# Reshaping a minibinder along the edge of an acetyltransferase

A cysteine near the N-terminus of the target, a phosphinothricin acetyltransferase from Lachnospiraceae, marked the site. It lay in a strand with backbone groups available for pairing, beside a helix rich in threonine and lysine. All structures and binding outcomes here were predicted by computer, and none was measured.

The target: MNKCMIRRMNELDWDRVSEIYIQGLETNLSTFQTECPSYEEWNASHLEDCRLVAVIEDQVVGFAALAPTSKREVYRGVVEVSLYVDAGFKNCKIGTTLLKTLIVDSEKKGYWTLCSSIIAENVASIRVHERCGFRQVGYREKIAKDRFGRWRNTIVMEKRSNLV

The starting binder, 69 residues long: MVFGDDIEFLIVVYEKDGETRGFQVLFPRGTTLEEARERIEAYLPDDPELLERAMREVKAIREERRRRQ

The binder's second strand paired with the target's Cys4 and Ile6, while its first strand lay against the target helix. Each design was compared with the reference, the best design up to that point. Residues below belong to the binder unless assigned to the target.

## Design 1

Replacing Phe9 with His, Arg21 with Tyr and Gln24 with Asn made little difference in silico. His9 and Tyr21 kept their predecessors' partners, target Lys93 and Arg7. The shorter Asn24 had less reach but preserved hydrogen bonds to target Cys4, Cys92 and Thr97. The starting design remained the reference.

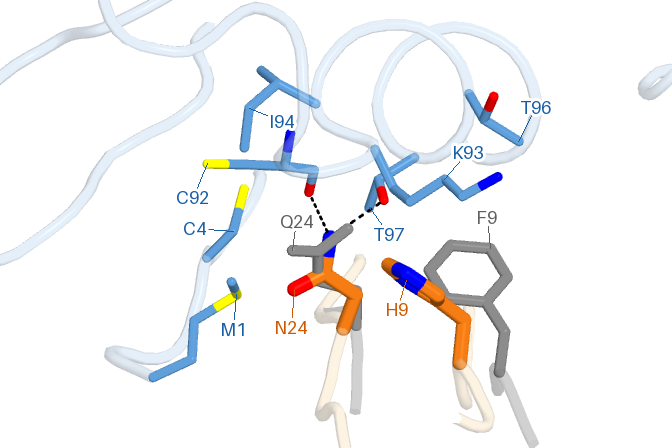
Gln24 to Asn and Phe9 to His near target Cys4, Lys93 and Thr97, with old side chains gray, new ones orange and target residues blue. Each close-up shows one of several predicted models, with close polar atoms joined by dashes; only those that persist from model to model count as bonds in the text.

## Design 2

Phe23 to Val with Leu26 to Met was computed to be favorable. On the second strand, Phe23 had rested against target Met5, whereas Val23 met both Met5 and Lys3. Met26 kept the contact with target Met1. Valine's preference for strands may have helped, though neither replacement was tested alone. Both entered the reference.

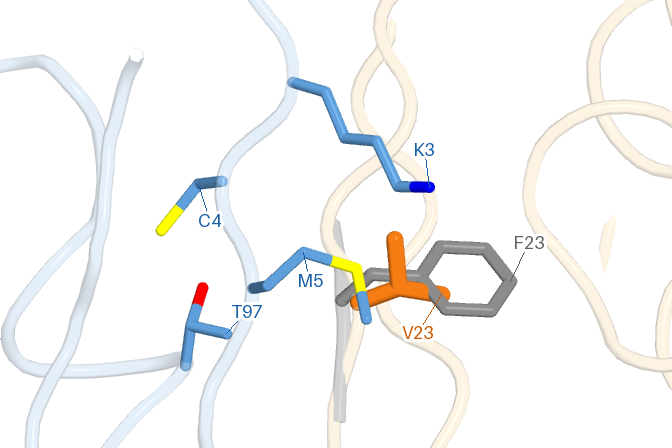
Phe23 to Val beside target Lys3, Cys4 and Met5.

## Design 3

With Met1 to Tyr, Val2 to Leu and Val23 to Ala, the design underperformed in silico and was dropped. The first two positions had no lasting hold on the target, before or after. Ala23 retained target Met5 but lost Lys3, suggesting that a methyl group was too small here.

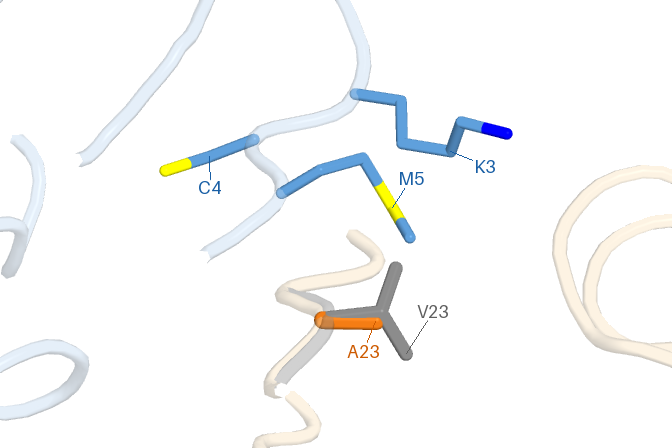
Val23 to Ala beside target Lys3 and Met5.

## Design 4

Phe9 to Asn, Thr20 to Ile and Val25 to Ile made binding more likely, by the model. Ile20 gave up threonine's hydrogen bond to target Asp105 but lay across target Val104, Asp105 and Lys108. Charged side chains have hydrocarbon stems, and covering these plausibly repaid the lost bond. Asn9 still met target Lys93, and Ile25 grazed target Asn2. All three were carried forward, with the credit unresolved.

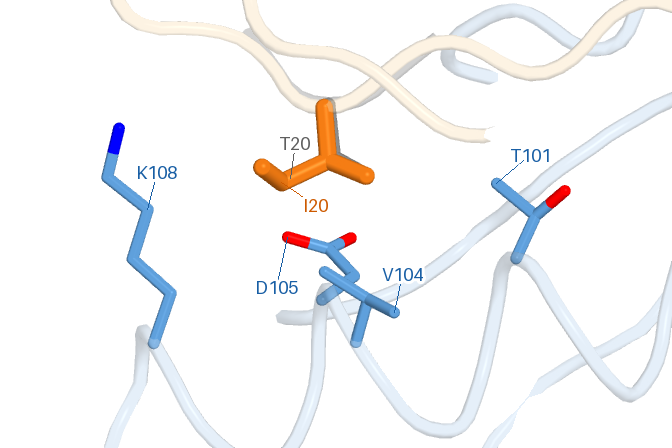
Thr20 to Ile against target Val104, Asp105 and Lys108.

## Design 5

The combination of Arg21 to Tyr, Gln24 to Leu and Tyr43 to Ser outperformed the reference in silico and replaced it. Leu24 shed glutamine's side-chain hydrogen bonds but still nestled among target Cys4, Lys93 and Thr97, where a nonpolar group may have been easier to bury. Tyr21 removed a positive charge beside target Arg7, although it had also appeared in the neutral first design. Ser43, on the first helix, only skimmed the target strand.

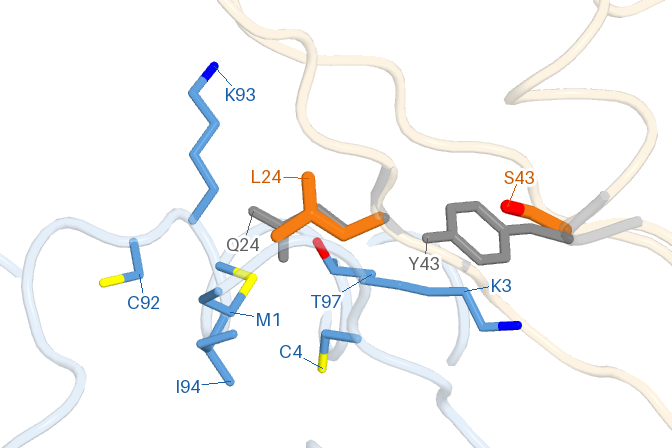
Gln24 to Leu and Tyr43 to Ser near target Lys3, Cys4, Lys93 and Thr97.

## Design 6

Glu15 to Arg, Gly22 to Arg and Met26 to Lys were computed to be strongly unfavorable and were discarded. The model could not place this binder reliably, so its contacts were unknown. Glu15 had formed a salt bridge with target Lys108, and Gly22 had paired with the backbone of target Ile6. Repulsion at the first and crowding at the second were both plausible.

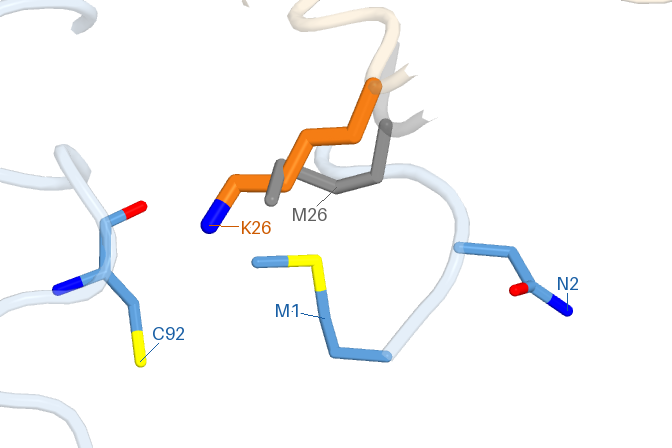
Met26 to Lys, overlaid on the reference pose, near target Met1, Asn2 and Cys92.

## Design 7

Gly4 to Ser, Met26 to Gly and Glu49 to Ala left the prediction about level, and the reference stood. Positions 4 and 49 stayed out of the interface. Gly26 lost the side-chain contacts with target Met1 and Asn2 but kept the backbone hydrogen bond to Asn2, so the side chain seemed dispensable.

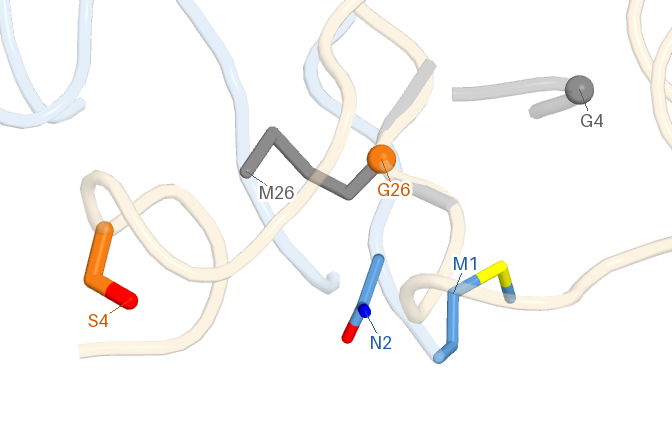
Met26 to Gly and Gly4 to Ser, with target Met1 and Asn2.

## Design 8

Gly18 to Tyr, Glu19 to Trp and Ile20 to Asn made the design less likely to bind, by the model, and were set aside. Tyr18 gained a backbone hydrogen bond to target Lys108, while Trp19 traded a salt bridge with target Arg8 for simple contact. Asn20 hydrogen-bonded to target Asp105 but abandoned target Val104 and Lys108, a loss of nonpolar cover that probably contributed.

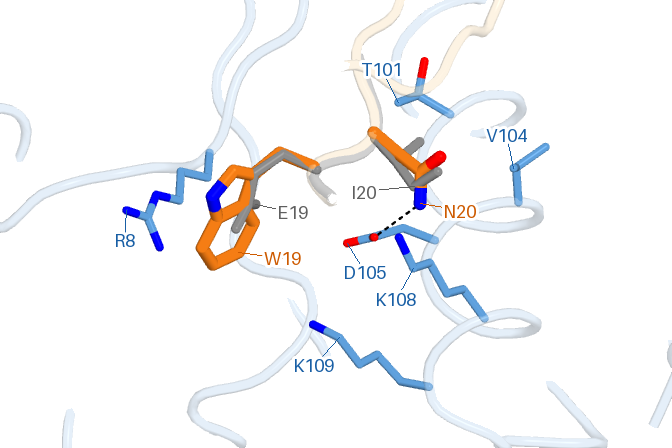
Ile20 to Asn and Glu19 to Trp near target Arg8, Val104, Asp105 and Lys108.

## Design 9

Asp5 to Glu, Met26 to Gly and Arg29 to Pro were computed to be roughly neutral. Loop positions 5 and 29 did not engage the target, and Gly26 again held target Asn2 through its backbone. The binder's Met1 and Phe3 found new contacts nearby, but the reference was unchanged.

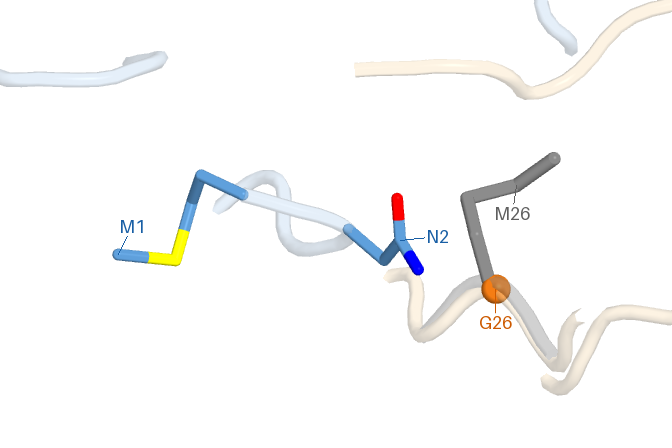
Met26 to Gly beside target Met1 and Asn2.

## Design 10

With Gly22 to Ala, Leu24 to Trp and Arg39 to Lys, the design underperformed badly in silico and was abandoned. Ala22 added contacts with target Ile6 and Thr101, Trp24 spread to target Met1, Cys92 and Ile94, and Lys39 stayed peripheral. Meanwhile, Val13 lost target Lys100 and Ile20 lost target Lys108. The added bulk may have pushed the binder away from the target helix.

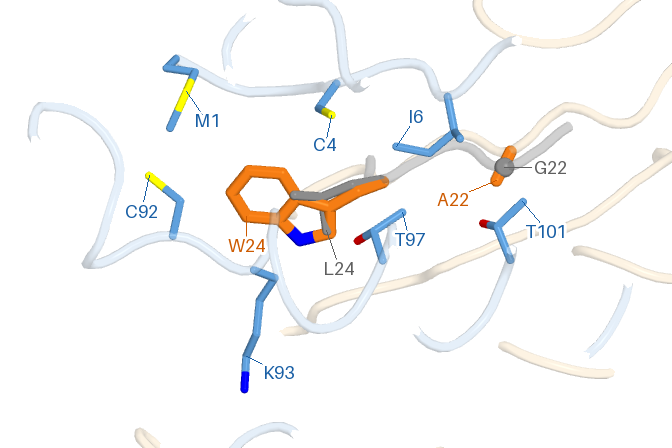
Leu24 to Trp and Gly22 to Ala among target Cys4, Ile6, Lys93, Thr97 and Thr101.

## Design 11

Met26 to Gly with Arg39 to Ile performed much like the reference in silico and was not adopted. Ile39 lost only a glancing contact with target Asn2. Gly26 kept its backbone pairing, while Phe3 settled against the start of the target chain, possibly compensating for the missing methionine.

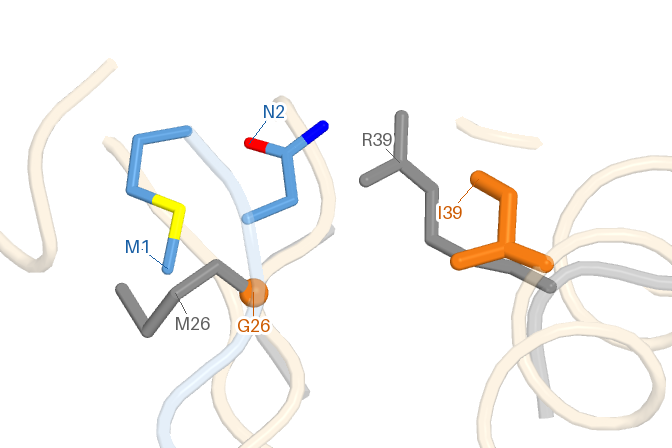
Met26 to Gly and Arg39 to Ile, with target Met1 and Asn2.

## Design 12

Ile11 to Asn, Ile20 to Thr and Leu24 to Glu were computed to be unfavorable, and none was kept. Ile11 had covered target Thr96, Thr97 and Lys100 from the first strand, whereas Asn11 only brushed the last two. Thr20 and Glu24 hydrogen-bonded to target Asp105 and Thr97, respectively, but both lost nonpolar contacts. The new bonds apparently could not offset the combined loss.

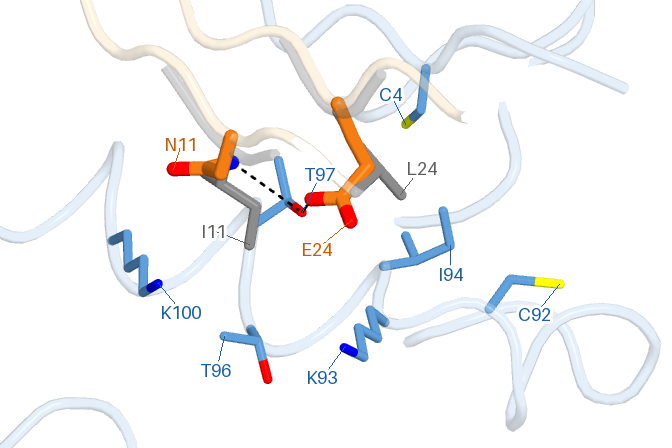
Leu24 to Glu and Ile11 to Asn near target Cys4, Thr96, Thr97 and Lys100.

## Design 13

Glu15 to Arg with Tyr21 to Lys made binding far less likely, by the model, and the reference stayed. No dependable binding arrangement emerged. In the reference, these positions faced target Lys108 and Arg7, so both replacements would have brought like charges together, a possible cause of the drop.

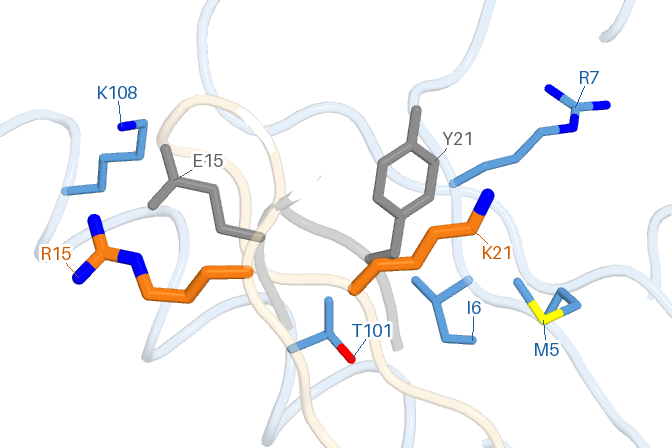
Tyr21 to Lys and Glu15 to Arg, overlaid on the reference pose, near target Arg7 and Lys108.

## Design 14

Gly22 to Val, Leu24 to Phe and Met26 to Leu fell far below the reference in silico and were discarded. The binder's placement was too uncertain to yield contacts. Leu26 had been tolerated at the start, so suspicion fell on the extra bulk at 22 and 24, where the binder paired with target Ile6 and Cys4.

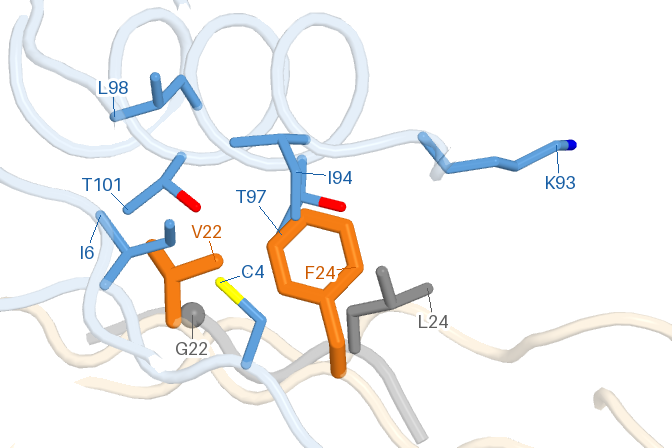
Leu24 to Phe and Gly22 to Val, overlaid on the reference pose, near target Cys4, Ile6, Thr97 and Thr101.

## Design 15

Met26 to Gly with Arg56 to Ala produced no appreciable computed change, leaving the reference in place. Position 56, on the second helix, lay outside the interface. Gly26 kept its bond to target Asn2, this time with no compensating contacts, strengthening the inference that its backbone was enough.

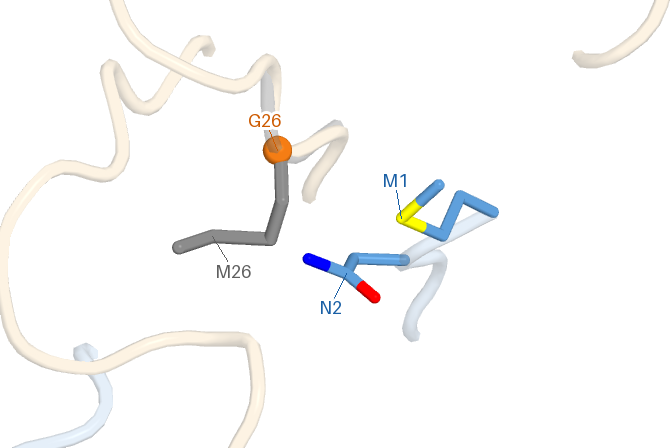
Met26 to Gly, with target Met1 and Asn2.

## Design 16

Glu19 to Arg, Tyr21 to Phe and Met26 to Trp were computed to be about neutral and were not retained. Arg19 replaced the salt bridge to target Arg8 with a like-charge encounter, while Phe21 still met target Arg7. Trp26 extended to target Lys3, Cys4 and Ile56 and hydrogen-bonded to the backbone of target Cys92. Either gains and losses canceled, or none mattered much.

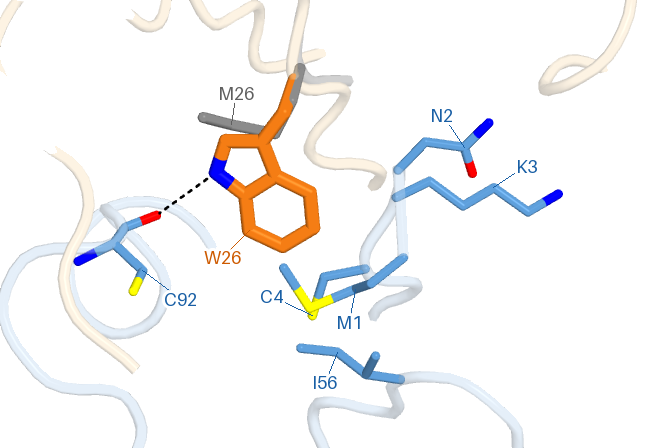
Met26 to Trp among target Met1, Asn2, Cys4, Ile56 and Cys92.

## Design 17

Glu15 to Asn with Leu24 to Ile was computed to be strongly unfavorable and was dropped. The model found no trustworthy placement. Asn15 could not form the salt bridge with target Lys108, and isoleucine, branching closer to the backbone than leucine, might have fitted poorly between target Cys4 and Thr97. Their effects could not be separated.

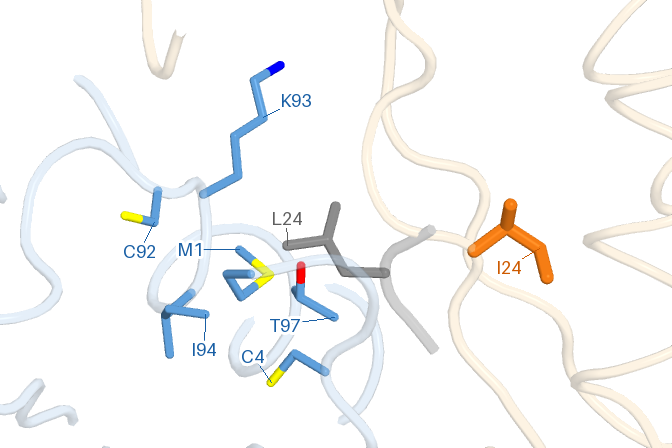
Leu24 to Ile, overlaid on the reference pose, near target Cys4, Lys93 and Thr97.

## Design 18

With Asn9 to Phe, Glu19 to Gln and Tyr21 to Lys, the design was much less likely to bind, by the model, and was not kept. Phe9 restored fuller contact with target Lys93, but Gln19 lost the salt bridge to target Arg8, and Lys21 only grazed target Arg7. Ile20 also slipped off target Lys108. Because Arg21 had been tolerated earlier, positive charge alone did not explain the size of the drop.

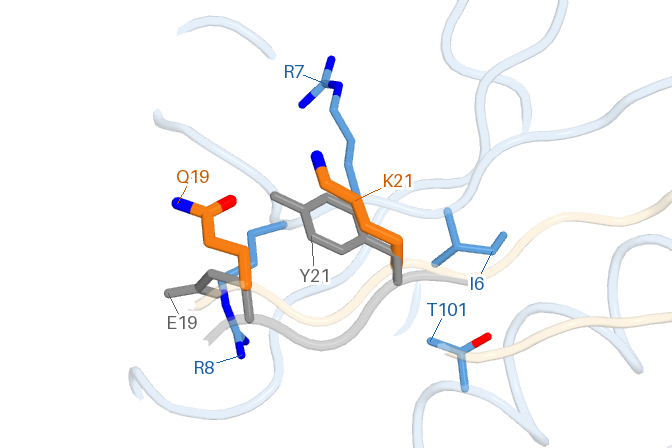
Tyr21 to Lys and Glu19 to Gln near target Ile6, Arg7, Arg8 and Thr101.

## What the predictions favored

Design 5 was the best overall and far outperformed the start in silico, with a confidently modelled interface. It carried Asn9, Ile20, Tyr21, Val23, Leu24, Ile25, Met26 and Ser43.

Its sequence: MVFGDDIENLIVVYEKDGEIYGVLIMFPRGTTLEEARERIEASLPDDPELLERAMREVKAIREERRRRQ

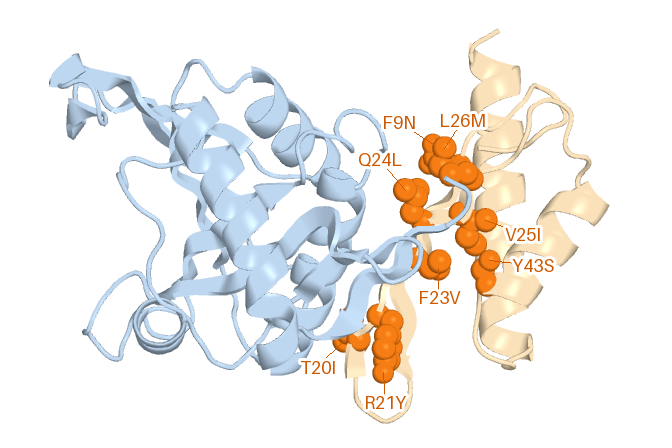
The final complex, with the target pale blue, the binder pale orange and side chains that differ from the start as orange spheres.

The predictions favored a binder strand paired through positions 22, 24 and 26 with target Ile6, Cys4 and Asn2. Along it they preferred glycine at 22, valine at 23, leucine at 24 and an aromatic ring at 21 against target Arg7. The side chain at 26 could be as small as glycine or as large as tryptophan.

Against the target helix, they favored aliphatic side chains at 11, 13 and 20, with Glu15 facing target Lys108. Glu19's salt bridge to target Arg8 appeared more negotiable.

Replacements always came in groups, so each preference remained an inference. The predictions argued against losing Glu15, placing any side chain at 22, and using lysine at 21 or aromatic bulk at 24. They also disfavored trading nonpolar cover at 11 and 20 for small polar groups.